Q: How does a nanobody grip a mostly helical surface where small hydrophobic side chains lie among charged ones? The target is an AcrR family transcriptional regulator from Actinomycetes.

Target sequence: MSEVTTKERITAAATYLLTEHGAAGVSMRKVAAAVGITPMAIYQYFPDREALLNAVADAAFAELVRRWEAADRPVEADARLREMLVDHVDFALAQPRLYDYMFTARRDQARKFPADFEARKSPTFNLVADAVSAGIDQELFRGDQDIWETSLIFAALLHGLIQLHHGDRIGMPEPAFRALCLRLGERMIDELRV

Starting nanobody: EVQLLESGGGEVQPGGSLRLSCAASGFTIGNALMSWYRQAPGKQREWVSTIDTSGFADYAESVKGRFTISRDNAKNTLYLQMSSLRAEDTAVYYCATLQVSSRGSTVQVKRYWGQGTLVTVKP

The two are predicted to dock like this:
């Protein structure tokens, strides 16, 4: 007997359609057809399209955390931040439409700085904050830093660079763009160091 | 096992018409999301059209008003009626279906593809 719920099947199908066509290409009818249920039945699981798309975003955030936690990661906080940067850039370039929906689109359930982040409601933001905190504990980073604002600087840098890239505002080939992200991220990590 | 077999490709003059067929087996076409894609030489595969289980059809902007997707559930066959063909429509056309399955506690979402059928619109 499968332990996968119908709601999970619906969310997975919607995620796939979003990755192919962007959020605008996801409709309740297309998702229902992909799962093999009627358009009416889908509303028993999600009251509207926005609720379904929020579940897609939540599942995508959870998957990013799962993949981070499944790999063998460095103990040193600066190396961890560098790997997080690489993973985020890799994801953004591999799944640009999903990334845009997760981090750029207006969503009812998007987490808001500072309260939602300080309450640890964003799993991916928590990973960054924990690495910053660990770096201070390890004496790799100066102790005079606000963990949440420092973590927001990393998020803002990466989000801004990715958004500029997706908007065709950065005129360089993909390997050079990846190198730029790493250079700028490393400069920001250097600013944290003792 | 899901299998898709396209036919009906060939050479045609600009402004001409062709009808592509896709015979499906291993699933019921009327219960699935069915699509056509195409791949021109040296280009990435691109979406052309999708039809849902209620018969609602959606099209890429480049083919709207010229192409019509349809299906015959009794024959388990998908169609693409192409008219007003242009040189830019030259491509290998693929039938596709998106299938959602469960394996143990995981969900798999996979698009299955046919072998493709070549459409050539003469210059």
């Amino acid at each position: 007997m499968s332990e996968v719920t119908t709601k999970e099947r619906i969310t997975a199908a919607a995620t796939y359609l979003l990755t192919e066509h962007g959020a605008a290409g996801v409709s309740m009818r297309k998702v229902a057809a992909a799962v093999g249920i009627t358009p009416m039945a889908i509303y028993q699981y999600f009251p509207d399209r926005e609720a379904l798309l929020n579940a897609v975003a939540d599942a995508a955030f959870a998957e990013l955390v799962r993949r981070w936690e499944a790999a063998d990661r460095p103990v040193e906080a600066d190396a961890r931040l560098r790997e997080m940067l690489v993973d985020h850039v890799d994801f953004a370039l591999a799944q640009p439409r999903l990334y845009d929906y997760m981090f750029t689109a207006r969503r009812d359930q998007a987490r808001k700085f500072p309260a939602d982040f300080e309450a640890r409601k964003s799993p991916t933001f928590n990973l960054v904050a924990d690495a910053v905190s660990a770096g201070i504990d390890q004496e790799l980073f100066r102790g005079d830093q606000d963990i949440w604002e420092t973590s927001l600087i990393f998020a803002a840098l990466l989000h801004g660079l990715i958004q500029l890239h997706h908007g065709d505002r950065i005129g360089m080939p993909e390997p050079a763009f990846r190198a730029l992200c790493l250079r700028l991220g490393e400069r920001m990590i250097d600013e944290l160091r003792v | 096992e899901v299998q898709l077999l396209e036919s009906g490709g060939g050479e045609v003059q600009p402004g001409g018409s062709l009808r592509l067929s896709c015979a499906a087996s291993g699933f019921t076409i009327g219960n699935a999301l069915m699509s056509w894609y195409r791949q021109a030489p040296g280009k990435q595969r691109e979406w052309v059209s999708t039809i849902d289980t209620s018969g609602f059809a959606d099209y890429a902007e480049s083919v709207k008003g010229r192409f019509t997707i349809s299906r015959d559930n009794a024959k388990n066959t998908l169609y693409l009626q192409m008219s007003s063909l242009r040189a830019e429509d030259t491509a290998v056309y693929y039938c596709a279906t998106l299938q959602v399955s469960s394996r143990g506690s995981t969900v798999q979402v996979k698009r299955y593809w046919g072998q493709g059928t070549l459409v050539t619109v003469k210059p």

A: It has to cover the nonpolar patches while leaving nearby charges paired or in water. In the starting model, the binder's CDR3 lies across the target's V4, A12, Y16 and A34, while CDR2 faces its R29 and K30. Numbering is sequential along each chain. All structures and outcomes here are computed, and none has been checked by experiment. Each mutant is compared with the parent sequence, meaning the best design so far.

Q: Rate T53S: does it help, hurt or make no difference?

A: It is predicted to help, and joins the parent sequence. In CDR2, threonine rests against the target's A33, whereas serine, a methyl group smaller, only grazes A33, I37 and P39. The binder's D52 also settles against target R29, so the trimming may let the loop sit better.

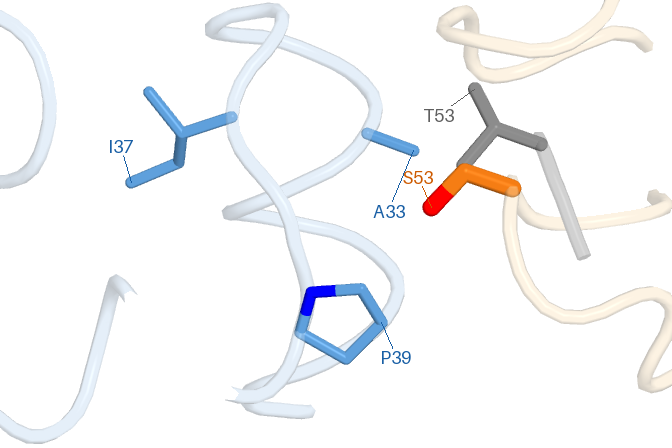
T53S, with the old side chain in gray, the new one in orange, and target residues A33, I37 and P39 in blue. Here and below, any dashes link polar atoms that lie close in one sampled model; the text goes by what most predictions agree on, which may be fewer bonds.

Q: Where does D52Q/S105L stand relative to the parent sequence?

A: Far behind in predicted binding. In the parent, the binder's D52 forms a salt bridge with target R29, and S105 in CDR3 shares a backbone hydrogen bond with target S2. The mutant cannot be placed reliably on the target. Losing the charge pair is a plausible cause, but neither swap is tested alone.

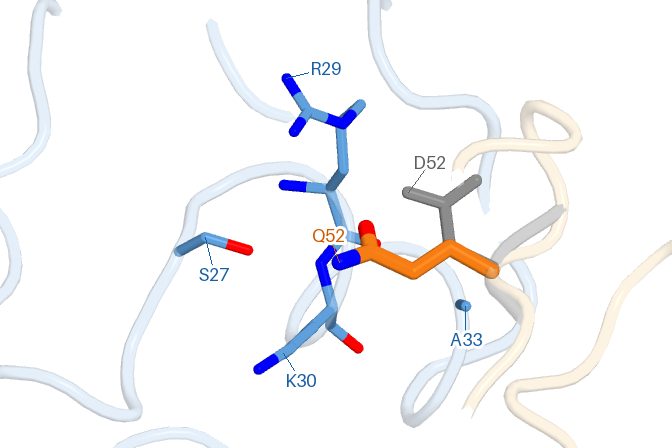
D52Q laid onto the parent's pose, with target S27, R29, K30 and A33.

Q: Does L98N strengthen the binder's hold?

A: No, predicted binding gets much weaker. This CDR3 leucine nestles against the target's Y16, L17 and A34, and with asparagine no dependable bound arrangement emerges. A polar amide probably gives up water there without finding good hydrogen bonds in return.

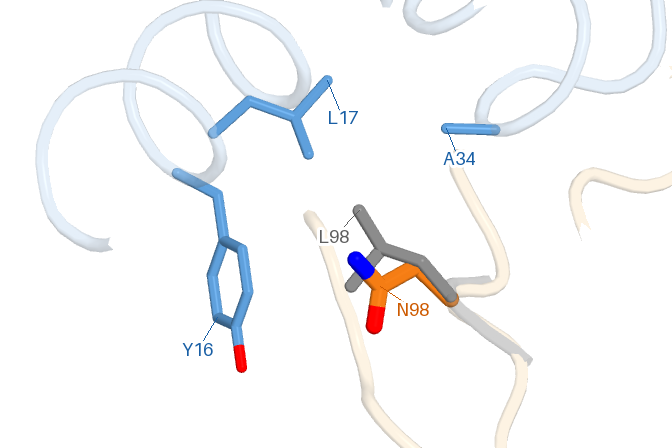
L98N overlaid on the parent's pose, beside target Y16, L17 and A34.

Q: Is V107M helpful, harmful or neutral?

A: Very harmful, by prediction. The CDR3 valine sits against the target's V4 and A12, while the methionine mutant's position is uncertain. Both side chains are hydrophobic, which suggests that valine's compact shape matters.

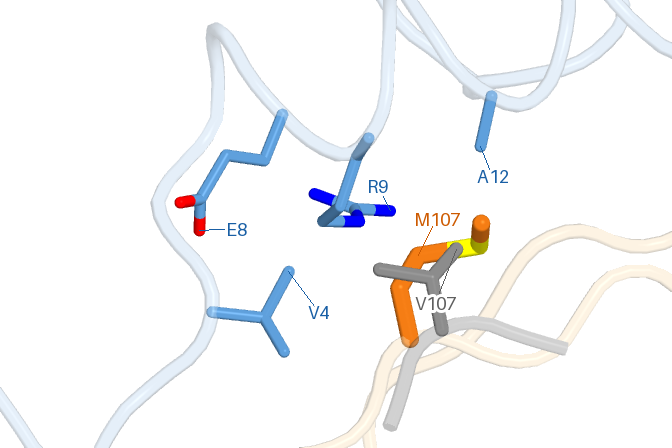
V107M with target V4, E8, R9 and A12.

Q: How does L98I/S102R compare with the parent sequence?

A: It is predicted to fall far behind. The parent's L98 covers target Y16, L17 and A34, and its S102, also in CDR3, meets target V4. The mutant yields no trustworthy complex. Isoleucine branches closer to the backbone, and arginine brings bulk and charge beside a nonpolar residue, so either could be responsible.

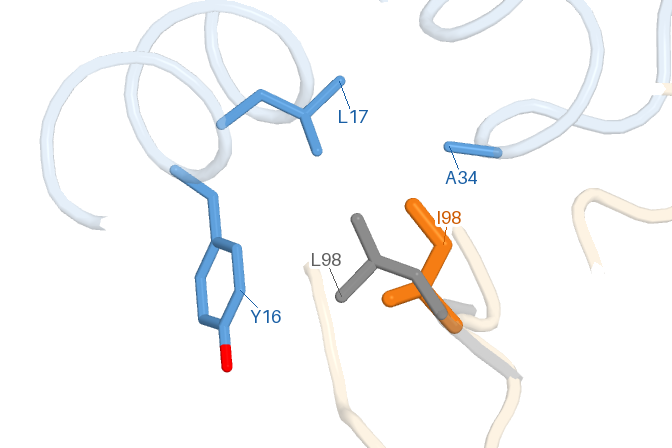
L98I laid onto the parent's pose, with target Y16, L17 and A34.

Q: Does V100Y tighten the grip?

A: No, the modelled grip is far weaker. In CDR3, V100 contacts the target's R9, A13 and V35, and its backbone hydrogen-bonds to R9. With tyrosine the binder has no convincing placement, perhaps because the ring is too large for that space.

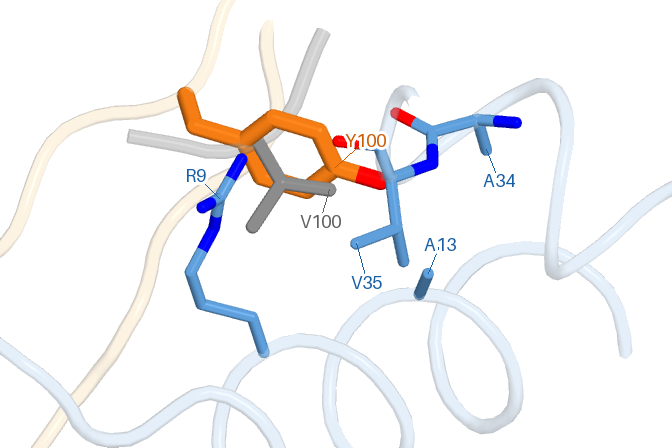
V100Y among target R9, A13, A34 and V35.

Q: How would you rate S102T?

A: It helps in the prediction and is carried forward. Threonine touches the target's V4 as serine does, while the hydrogen bond from the binder's V100 backbone to target R9 disappears. The added methyl may suit a nonpolar neighbour, but the contacts do not clearly explain the gain.

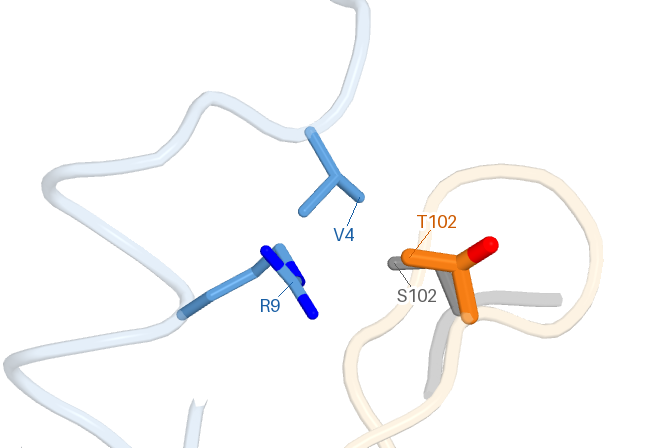
S102T beside target V4 and R9.

Q: Where does V100M stand against this parent sequence?

A: Far behind, as computed. The binder's valine now lies against target R9, A34 and V35, and methionine leaves the docking unresolved. Together with the tyrosine result, this suggests little room for a larger side chain.

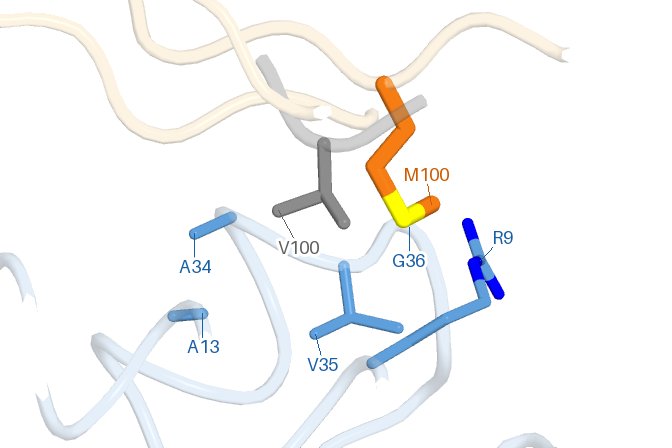
V100M overlaid on the parent's pose, with target R9, A13, A34, V35 and G36.

Q: Does L33G/T102M strengthen binding?

A: No, binding is expected to weaken sharply. The parent's L33, in CDR1, covers target K30, A33 and A34, and its T102 meets target V4. The mutant's model is too uncertain to give new contacts. Glycine removes a hydrophobic side chain and methionine lengthens a short one, but their effects cannot be separated.

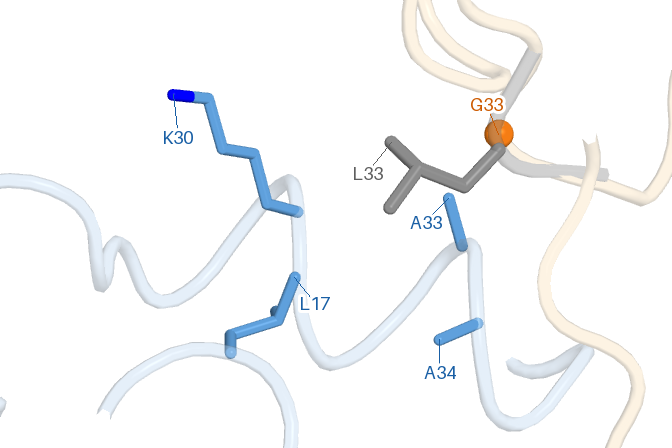
L33G laid onto the parent's pose, with target L17, K30, A33 and A34.

Q: Does L33Y help, hurt or change nothing?

A: It hurts predicted binding badly. Leucine's fit against the target's K30, A33 and A34 gives way to a complex with no reliable geometry. Those alanines leave the helix surface close at hand, and a long, rigid aromatic side chain may be unable to lie against it as leucine does.

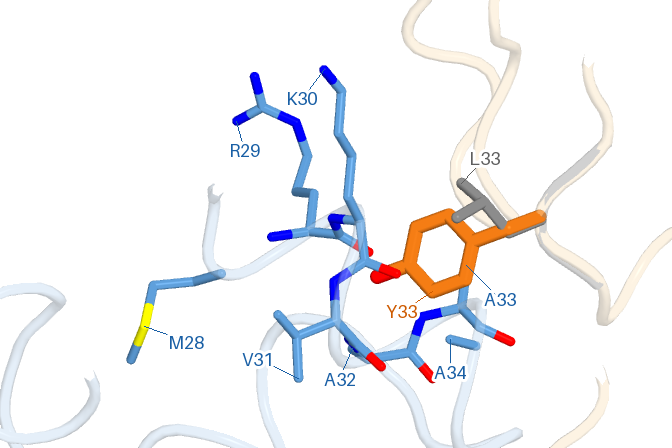
L33Y overlaid on the parent's pose, along target residues M28 to A34.

Q: Where does L98M rank beside the parent sequence?

A: Far below it in the predictions. Methionine is hydrophobic, yet nothing credible replaces leucine's contacts with target Y16, L17 and A34. Since asparagine and the isoleucine-containing mutant also fare poorly, this spot seems to favor leucine's particular shape.

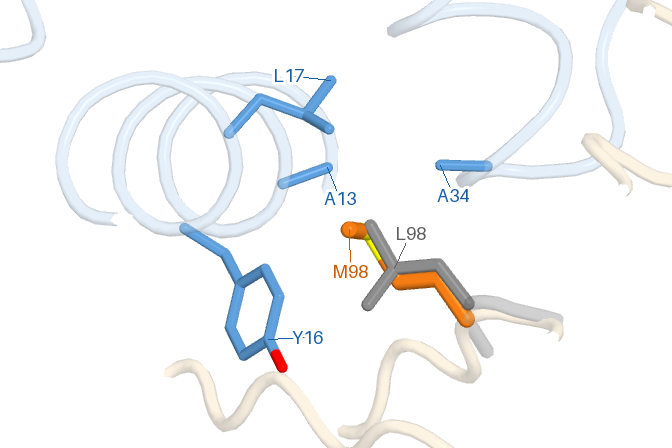
L98M laid onto the parent's pose, with target A13, Y16, L17 and A34.

Q: Does S54V/F56G improve the hold on the target?

A: Yes, predicted binding strengthens, and both CDR2 swaps enter the parent sequence. The binder's S54 only skims target R29 and P39, whereas valine sits snugly against P39. Its F56 leans on target R29, which glycine hardly reaches, and its T102 gains contact with target R9. A nonpolar partner for proline may help, as may a less bulky loop, but neither swap can take the credit alone.

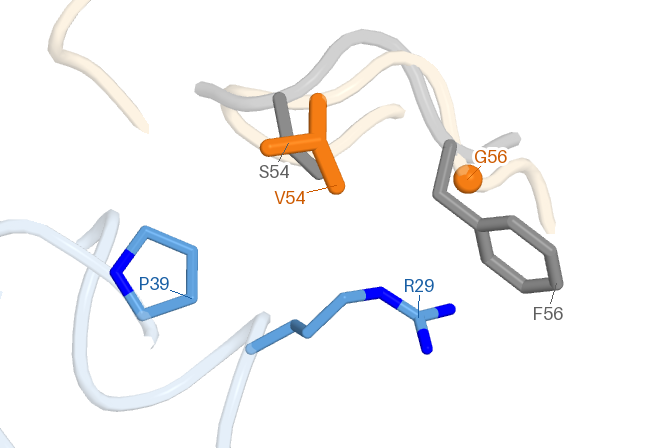
S54V/F56G with target R29 and P39.

Q: Rate V54D/R111V: helpful, harmful or neutral?

A: Strongly harmful, according to the model. Aspartate only brushes the target's R29 and P39, giving up valine's close fit. In CDR3, V111 keeps arginine's contact with target Y16 but loses the salt bridge to E20, and the binder's framework Y37 loses its hydrogen bond to that glutamate too. The binder's V100 gains contact with target A13 and a backbone hydrogen bond with A34, evidently too little to compensate. The damage could come from either site or both.

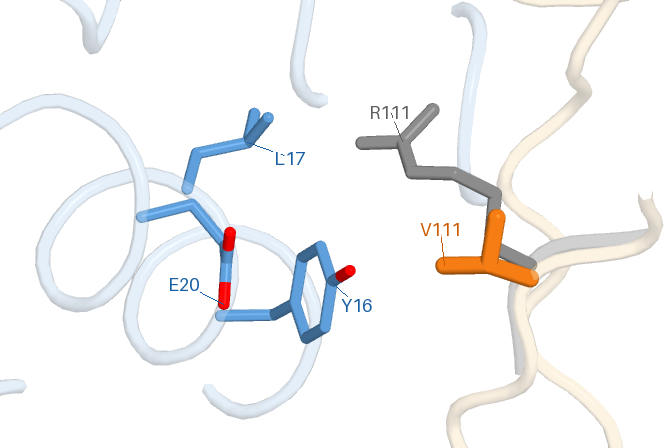
R111V with target Y16, L17 and E20.

Q: Where does N31K stand relative to the parent sequence?

A: About level in predicted binding, so the parent is unchanged. Asparagine and lysine at this CDR1 position both make only glancing contact with target A33 and G36. The added charge probably stays in water.

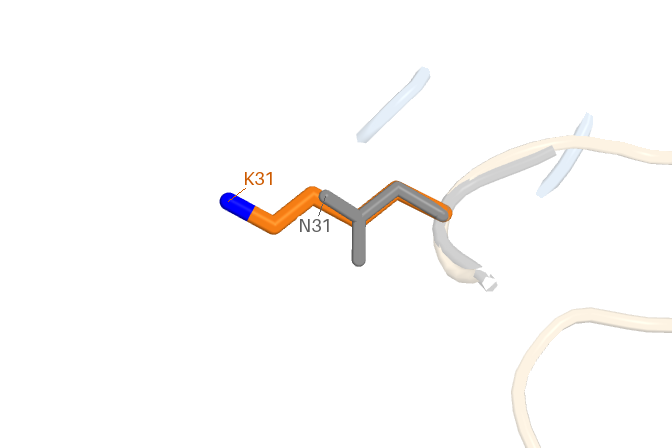
N31K, with no target residue near enough to be drawn.

Q: Does T106K strengthen the binder's hold?

A: No, predicted binding stays roughly where it is, and the swap is not kept. Either residue just brushes the target's V4. Unlike its CDR3 neighbour V107, this side chain seems to contribute little to the interface.

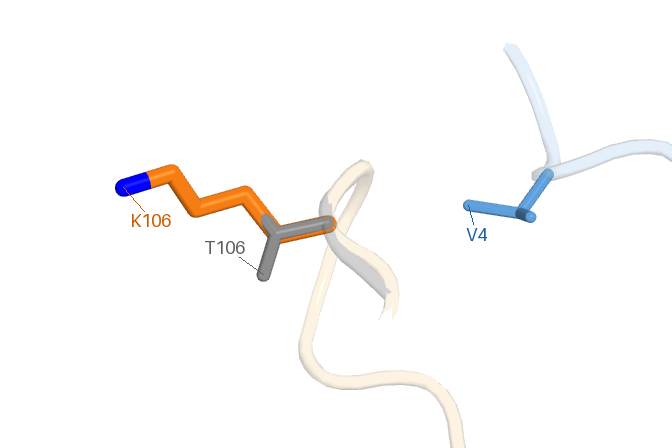
T106K near target V4.

Q: Which design comes out best overall?

A: The one carrying T53S/S54V/F56G/S102T. Its predicted binding is far better than the starting nanobody's, although confidence in the modelled interface is only moderate.

Final sequence: EVQLLESGGGEVQPGGSLRLSCAASGFTIGNALMSWYRQAPGKQREWVSTIDSVGGADYAESVKGRFTISRDNAKNTLYLQMSSLRAEDTAVYYCATLQVSTRGSTVQVKRYWGQGTLVTVKP

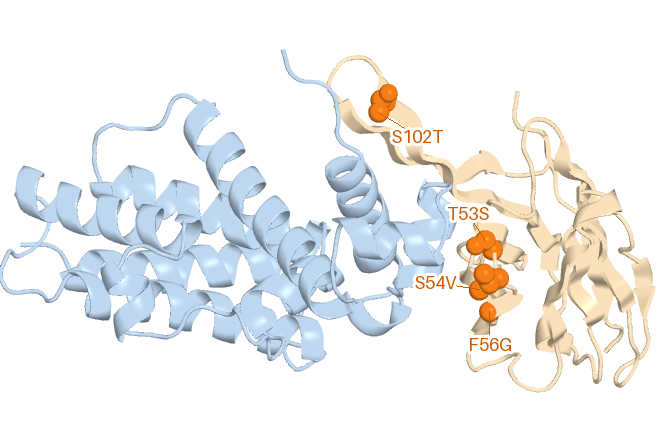
The whole final complex, with the target in pale blue, the binder in pale orange, and the side chains that differ from the start as orange spheres.

Q: What does this target want from a binder?

A: The predictions favor closely fitted aliphatic side chains at the centre. The binder's L33 and L98 cover the patch around target Y16, L17, A33 and A34, while its V100 and V107 lie against target V4, R9, A12 and V35. Binder V109 adds contact with target A12 and Y16, and framework W47 with target H21, though neither is varied.

Around that centre, the best model pairs charges: binder D52 with target R29, binder D58 with target K30, and binder R111 with target E20, supported by binder Y37. D58 is untested, and the other two salt bridges are altered only in double swaps. Small side chains are favored at the binder's edges, with serine at 53, threonine at 102, and valine at 54 together with glycine at 56. Lysine is tolerated at 31 and 106 without clear benefit.

The predictions argue against enlarging V100 or V107, replacing either central leucine, or removing the partners of the target's charges. At the centre, even another hydrophobic residue is disfavored when its shape differs.